The target is a putative deoxyribonuclease from Desulfosporosinus sp. I2.

Target sequence: MDFSSRYINEKKQQIEIFDFICEHAKNKIMTVHCKKAEIELVETLTTHKNKKVILHWYSGDQFWLEQFLQLGCYFSINSNMISSIKGREIIFNLPLNRILIESDGPFSRINNKKFTCDLLYKIYENLKQLLQNENMEEIIANNFIRLAE

Starting binder sequence: GKKRKKYSVPIRLTPPSEPSSGALPITMHFEIDDESAEKKMDKYEKELEEIYEDESLSDEERVEKIKEVLLKILNVLDELGPGFGIDLENPN

Folding the sequences together gives this model.
Amino acid sequence: MDFSSRYINEKKQQIEIFDFICEHAKNKIMTVHCKKAEIELVETLTTHKNKKVILHWYSGDQFWLEQFLQLGCYFSINSNMISSIKGREIIFNLPLNRILIESDGPFSRINNKKFTCDLLYKIYENLKQLLQNENMEEIIANNFIRLAE
Amino acid sequence: GKKRKKYSVPIRLTPPSEPSSGALPITMHFEIDDESAEKKMDKYEKELEEIYEDESLSDEERVEKIKEVLLKILNVLDELGPGFGIDLENPN
């Protein structure tokens, strides 16, 4: 959902379509990008009780971060977040058990393993260094398993 | 393993020739690894295009018809199993 000035006139229809998807995708892992629509996203997820939600490239404030955490959301980390001051601040405020990395998922890329592994290796190494934690691969793998249960 | 095909399904209230009104900033991304499911998805993308091109529909009627097609799409993903999630993003 995007409530920037270009799309504000379609706000009602955005909410209606997103609400419908949430209602009918409760058993699906759902990755969501939220831009200036945190209130509406929190309300919709609260209404339908979607439990398998990943926030892609979260860039909001701490208040909304805490609301999404209370809803049980996970957060996917990309290289841009690790590289920025605001992104690193968000990562430091995330519990380790809600961190994922931004990929197709470790279980779906057998044919692209080498190319994907090189990108994932760099993201993992940067994240380990940022959080001073050598176990991030195991932590993130367990997070995804828990999310997919 | 089967090869996964990637789909990006934008949701619009108006045809592409009128992009400044009625456009919804929602794109649904997912992957499919089944040839039968791919054929269904190609059909449903065409159904969405027909809805976008139908100038006789009100905004409310268009949204309801879009929901009907979205439900068909979501049912295809349900048939593929739990490893097939969805990614919802807006165009910037």

All structures and binding effects described here were predicted, not measured.

The first variant, Leu24→Lys + Ile86→Asn, used the starting binder as its template. Binder Leu24 had rested against target Glu10, Gln13 and Gln14, while Ile86 touched target Met30 and paired its backbone with Ile29 and Thr31. With these mutations in place, predicted binding fell sharply, and both were dropped. The binder shifted, Lys24 moved to target His33, and Asn86 hydrogen-bonded to Ile29 without the old strand pairing. Losing either hydrophobic side chain could have been responsible.

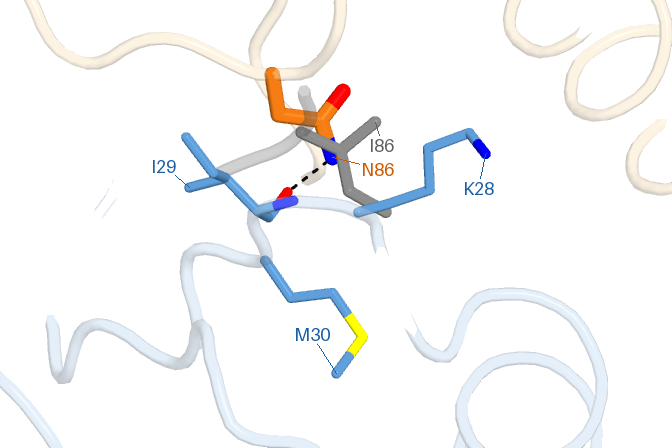
Ile86→Asn near target Lys28, Ile29 and Met30, with the old binder overlaid on the new pose (old side chain gray, new orange, target blue). Throughout, dashed lines are the polar contacts of just the one model drawn; a bond that most other predictions lack is treated as absent in the text.

Ile66→Arg + Leu77→Tyr changed two binder helix residues: Ile66 had grazed target Ile17, and Leu77 had touched and hydrogen-bonded to target Lys28. The variant likely bound far more weakly than the template and was discarded. The binder moved, and Tyr77 still met Lys28, but without the backbone hydrogen bond. A charge beside hydrophobic Ile17, or the bulkier ring, may have unsettled the helix.

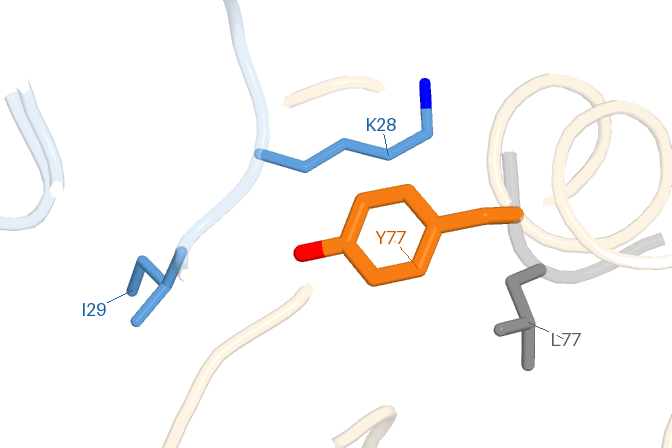
Leu77→Tyr with target Lys28 and Ile29.

Thr14→Tyr + His29→Asn altered a loop and a strand position in the binder, neither in lasting contact with the target. The pair produced tighter predicted binding and became the template. Tyr14 reached target Glu10, Asn29 stayed off the interface, and binder Asp87 and Glu89 engaged target His33. The longer loop side chain may have helped, although it was not tested alone.

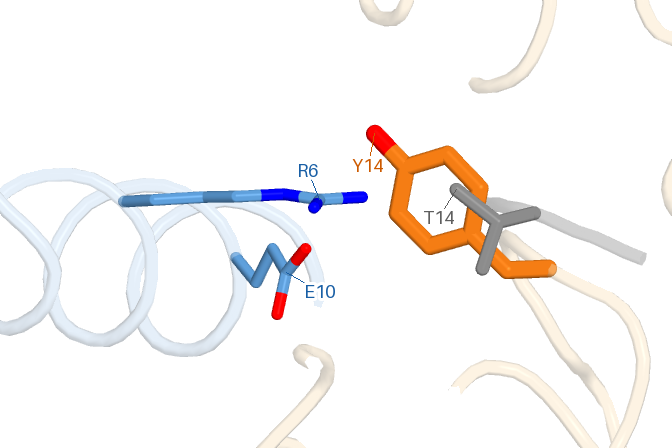
Thr14→Tyr with target Arg6 and Glu10.

Pro19→Glu + Glu68→Ala replaced binder loop and helix residues that lay clear of the target. The mutations were predicted to leave binding about unchanged and were not kept. Neither new residue reached the target. Binder Leu24 gained contact with target Glu10 and Gln13 as Tyr14 left Glu10, so that tyrosine contact seemed replaceable.

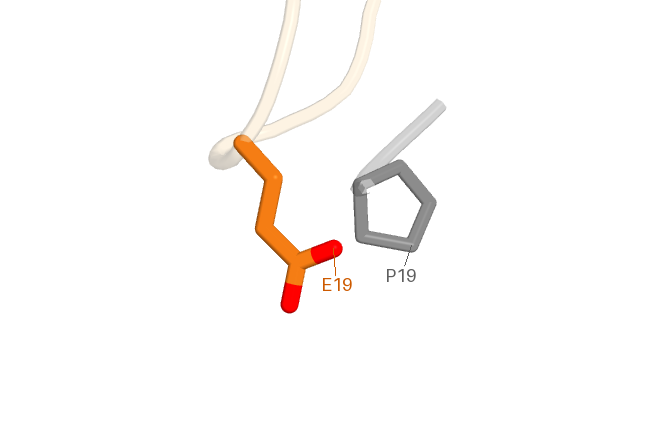
Pro19→Glu, with the old binder overlaid on the new pose and no target residue near enough to draw.

In Tyr14→Phe + Glu31→Arg, the binder's tyrosine had leaned on target Glu10, and its strand glutamate had formed a salt bridge with target Arg109. The prediction flagged a large affinity loss, so the template stayed. Phe14 still touched Glu10, but Arg31 paired with target Asp104, the binder moved, and its Leu88 left target Met30. The charge reversal may have drawn the binder out of place, though the missing hydroxyl could also have mattered.

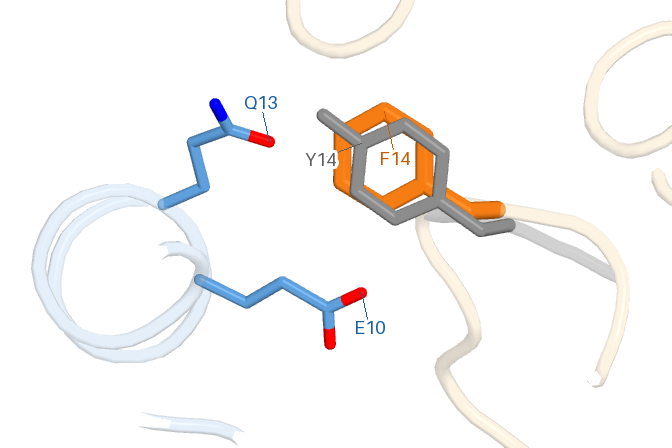
Tyr14→Phe near target Glu10 and Gln13, with the old binder overlaid on the new pose.

Ile11→His + Leu77→Trp replaced binder residues lying against target Ile17 and Lys28, respectively. Modelled binding was much worse than the template's, and the pair was rejected. The binder docked differently, with His11 only brushing Ile17 and Trp77 still beside Lys28. Histidine is a poorer partner for an aliphatic side chain, and a large ring at 77 again came under suspicion.

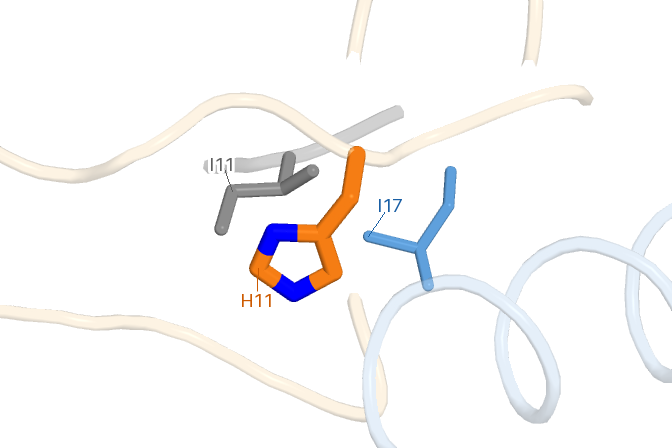
Ile11→His near target Ile17, with the old binder overlaid on the new pose.

Ile11→Val + Asp78→Lys shortened the binder residue on target Ile17 and reversed the charge that bridged to target Lys28. Predicted binding declined, and neither mutation was retained. Val11 kept its contact, but the salt bridge disappeared, and binder Ile86 and Leu88 lost target Met30. Repulsion between the two lysines was a plausible cause.

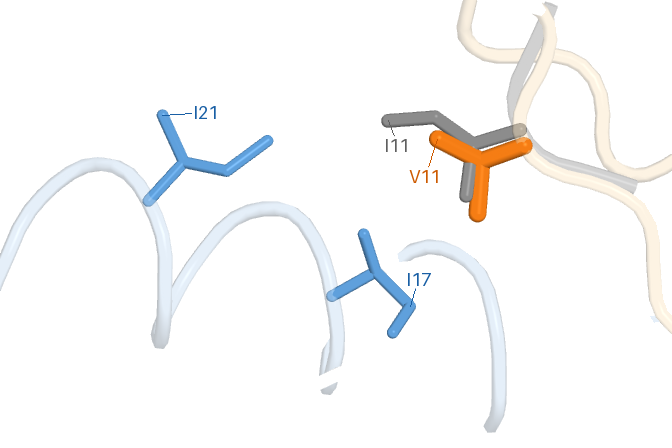
Ile11→Val with target Ile17 and Ile21.

Lys67→Leu + Leu71→Trp lay on the binder helix, where Lys67 had touched target Phe20 and formed a salt bridge with Glu16, and Leu71 had met Phe20 and His24. This variant likely bound about as well as the template, which was kept. Both new residues held the old neighbors, and Leu67 added target Ile17. The binder shifted and also lost its Asp78 bridge to target Lys28. Extra hydrophobic contact may have offset the lost charge pairs.

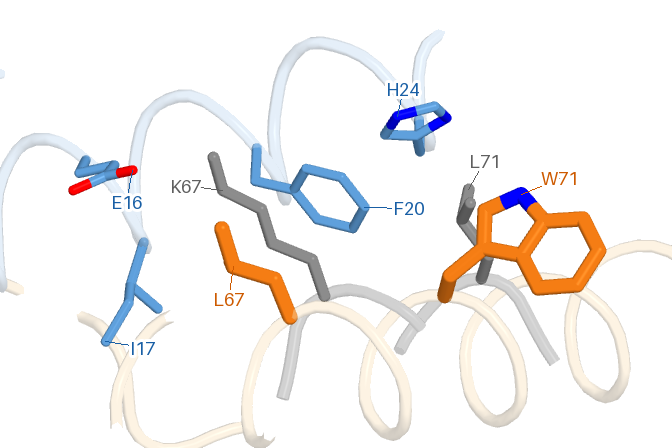
Lys67→Leu + Leu71→Trp with target Glu16, Ile17, Phe20 and His24.

Ser20→Glu + Ile86→Phe combined a binder loop position away from the target with the strand residue on target Met30. The result was essentially unaltered predicted binding, and the template stood. Glu20 found no partner. Phe86 touched target Ile21 and Met30, keeping the backbone pairing with Thr31 but not Ile29. The site appeared to accept a larger side chain that remained hydrophobic.

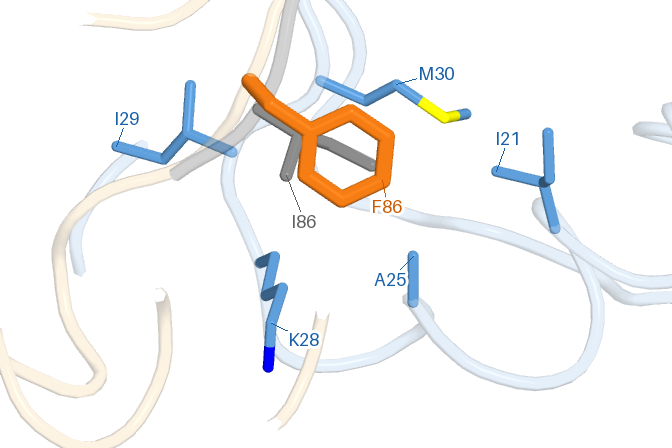
Ile86→Phe with target Ile21, Ala25, Lys28, Ile29 and Met30.

Glu18→Lys + Asn90→Asp changed a binder loop residue with no regular partner and a strand residue that skimmed target His33 and Lys35. The pair was predicted to strengthen binding and became the template. Lys18 only grazed target Arg6. Asp90 formed a salt bridge with target Lys11, a hydrogen bond with Tyr7 and backbone pairing with Lys35, and touched Lys36 and Ala37. The binder shifted, bringing its Phe84 onto target Ile21 and Ala25. The acid probably suited this lysine-rich patch despite nearby Glu40, though its effect was not isolated.

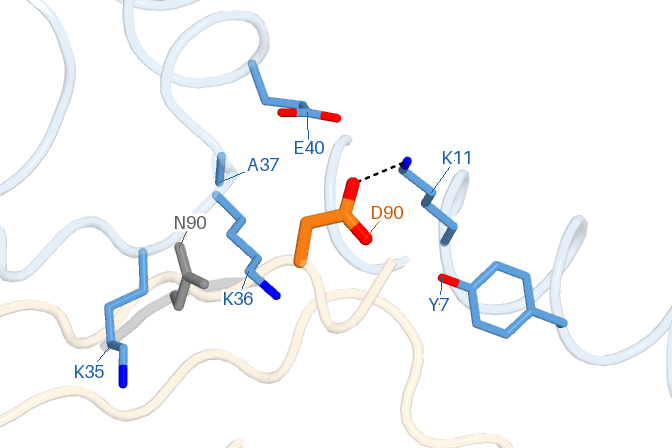
Asn90→Asp near target Tyr7, Lys11, Lys35, Lys36, Ala37 and Glu40, with the old binder overlaid on the new pose.

Asp78→Arg + Glu89→Gly removed two binder acids. Asp78 had bonded to target Asn27 and Lys28, and Glu89 had lain against target Lys35. A loss of affinity was predicted, and the variant was set aside. The binder moved, Arg78 hydrogen-bonded to the backbone of target His24 instead, and Gly89 lost contact. A positive charge near Lys28 again looked unfavorable, but glycine may also have loosened the strand.

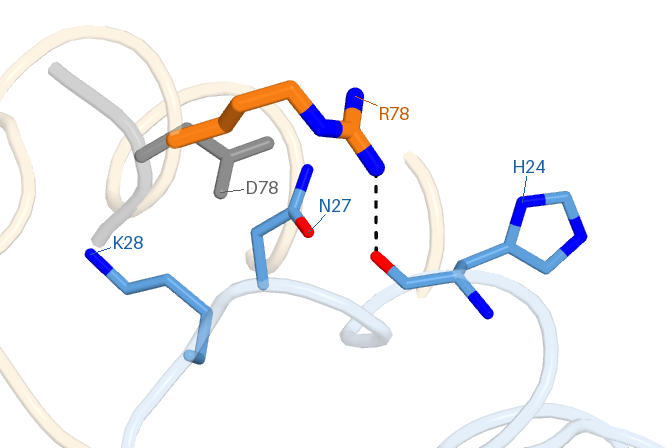
Asp78→Arg with target His24, Asn27 and Lys28.

Ile66→Val + Pro82→Lys changed a binder helix residue resting on target Ile17 and a loop residue at the fringe of target Lys28. Computed binding was better than the template's, and both mutations were carried forward. Their own contacts hardly changed and did not explain the gain. Elsewhere, binder Tyr14 and Leu24 gained hydrogen bonds to target Gln13 and Gln14, respectively, and binder Leu88 reached target Leu41.

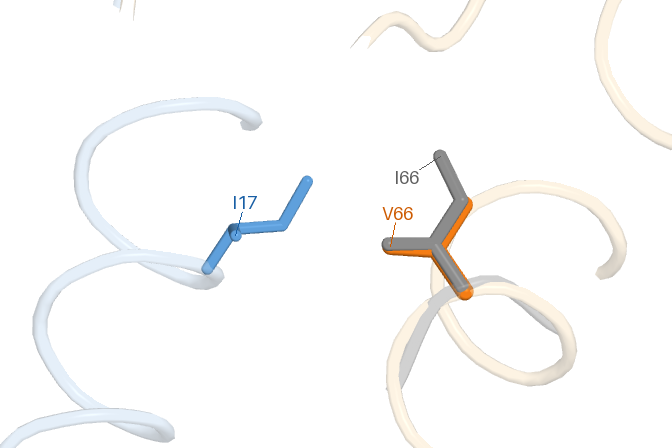
Ile66→Val with target Ile17.

In Tyr14→Arg + Leu77→Trp, the binder's tyrosine had contacted target Glu10 and hydrogen-bonded to Gln13, while its leucine only brushed target Lys28. Predicted binding dropped steeply, and the template was retained. Arg14 formed a salt bridge with Glu10 but sat near target Arg6, a like charge, and lost Gln13. Trp77 added little contact. Since every aromatic at 77 had accompanied a large predicted loss, its bulk may have been the shared problem.

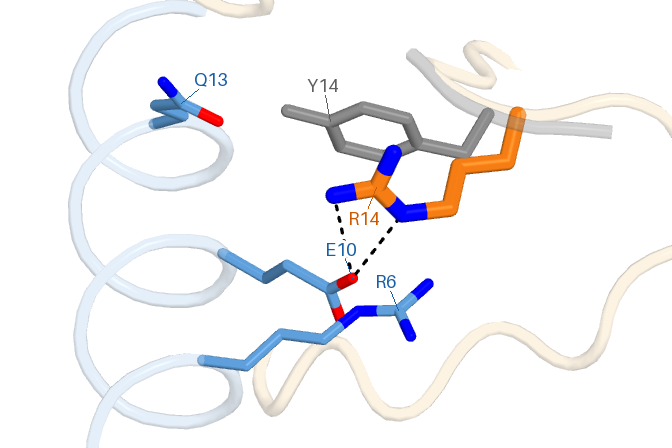
Tyr14→Arg with target Arg6, Glu10 and Gln13.

Tyr14→Gln + Pro25→Asn replaced the same binder tyrosine, on target Glu10 and Gln13, and a loop proline that skimmed target Gln14. The variant was expected to bind much like the template and was not adopted. Gln14 of the binder kept the Glu10 contact without the hydrogen bond to Gln13, and Asn25 lost touch with the target. A ring at 14 therefore seemed unnecessary.

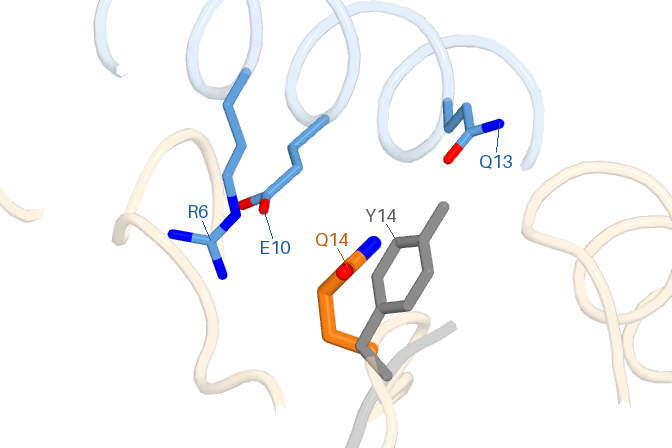
Tyr14→Gln with target Arg6, Glu10 and Gln13.

Arg4→Ser + Glu89→Lys changed a binder loop residue off the interface and the strand residue against target Lys35. Predicted affinity stayed about level, leaving the template in place. Ser4 remained out of contact, while Lys89 touched target His33 and Lys35. Position 89 apparently tolerated either charge, perhaps because it made contact through the aliphatic part of its side chain.

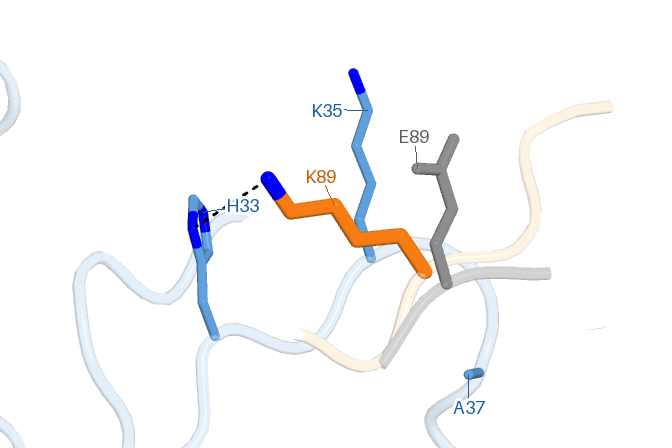
Glu89→Lys with target His33, Lys35 and Ala37.

The best design carried Thr14→Tyr + Glu18→Lys + His29→Asn + Ile66→Val + Pro82→Lys + Asn90→Asp. It was predicted to bind far better than the starting binder, with a confidently modelled interface.

Final binder sequence: GKKRKKYSVPIRLYPPSKPSSGALPITMNFEIDDESAEKKMDKYEKELEEIYEDESLSDEERVEKVKEVLLKILNVLDELGKGFGIDLEDPN

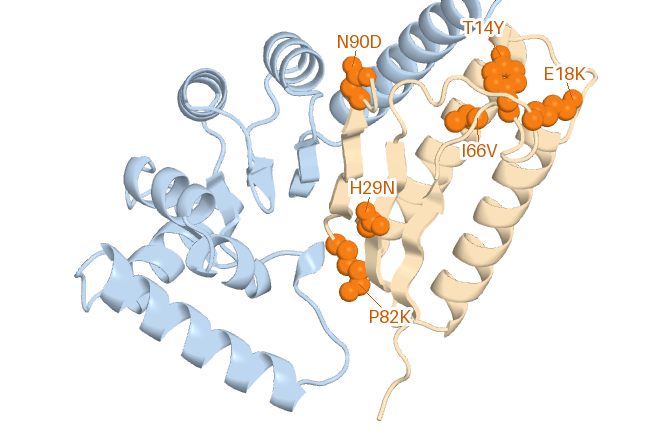
The final complex, with the target pale blue, the binder pale orange and side chains that differ from the start as orange spheres.

Overall, the predictions favored a binder strand paired with the target backbone from Ile29 to Lys35. Its hydrophobic Phe84, Ile86 and Leu88 covered target Phe18, Ile21, Met30 and Leu41, and its acidic Asp90 met target Tyr7 and Lys11. On the binder helix, Val66, Leu70, Leu71 and Leu74 supplied nonpolar contact across target Ile17, Phe20, Ile21 and His24, flanked by Lys67 opposite target Glu16 and Asp78 opposite target Lys28. Binder Leu13, Leu24 and Ile26 lay along the target helix around Gln14, with a neutral polar residue, tyrosine or glutamine, accepted at binder position 14.

The predictions disfavored variants with an aromatic at binder position 77, a positive charge at 14, 24, 31, 66 or 78, histidine at 11, asparagine at 86 or glycine at 89. Because every mutation was tested with a partner, the recurring patterns at 77 and 78 were the best supported of these warnings.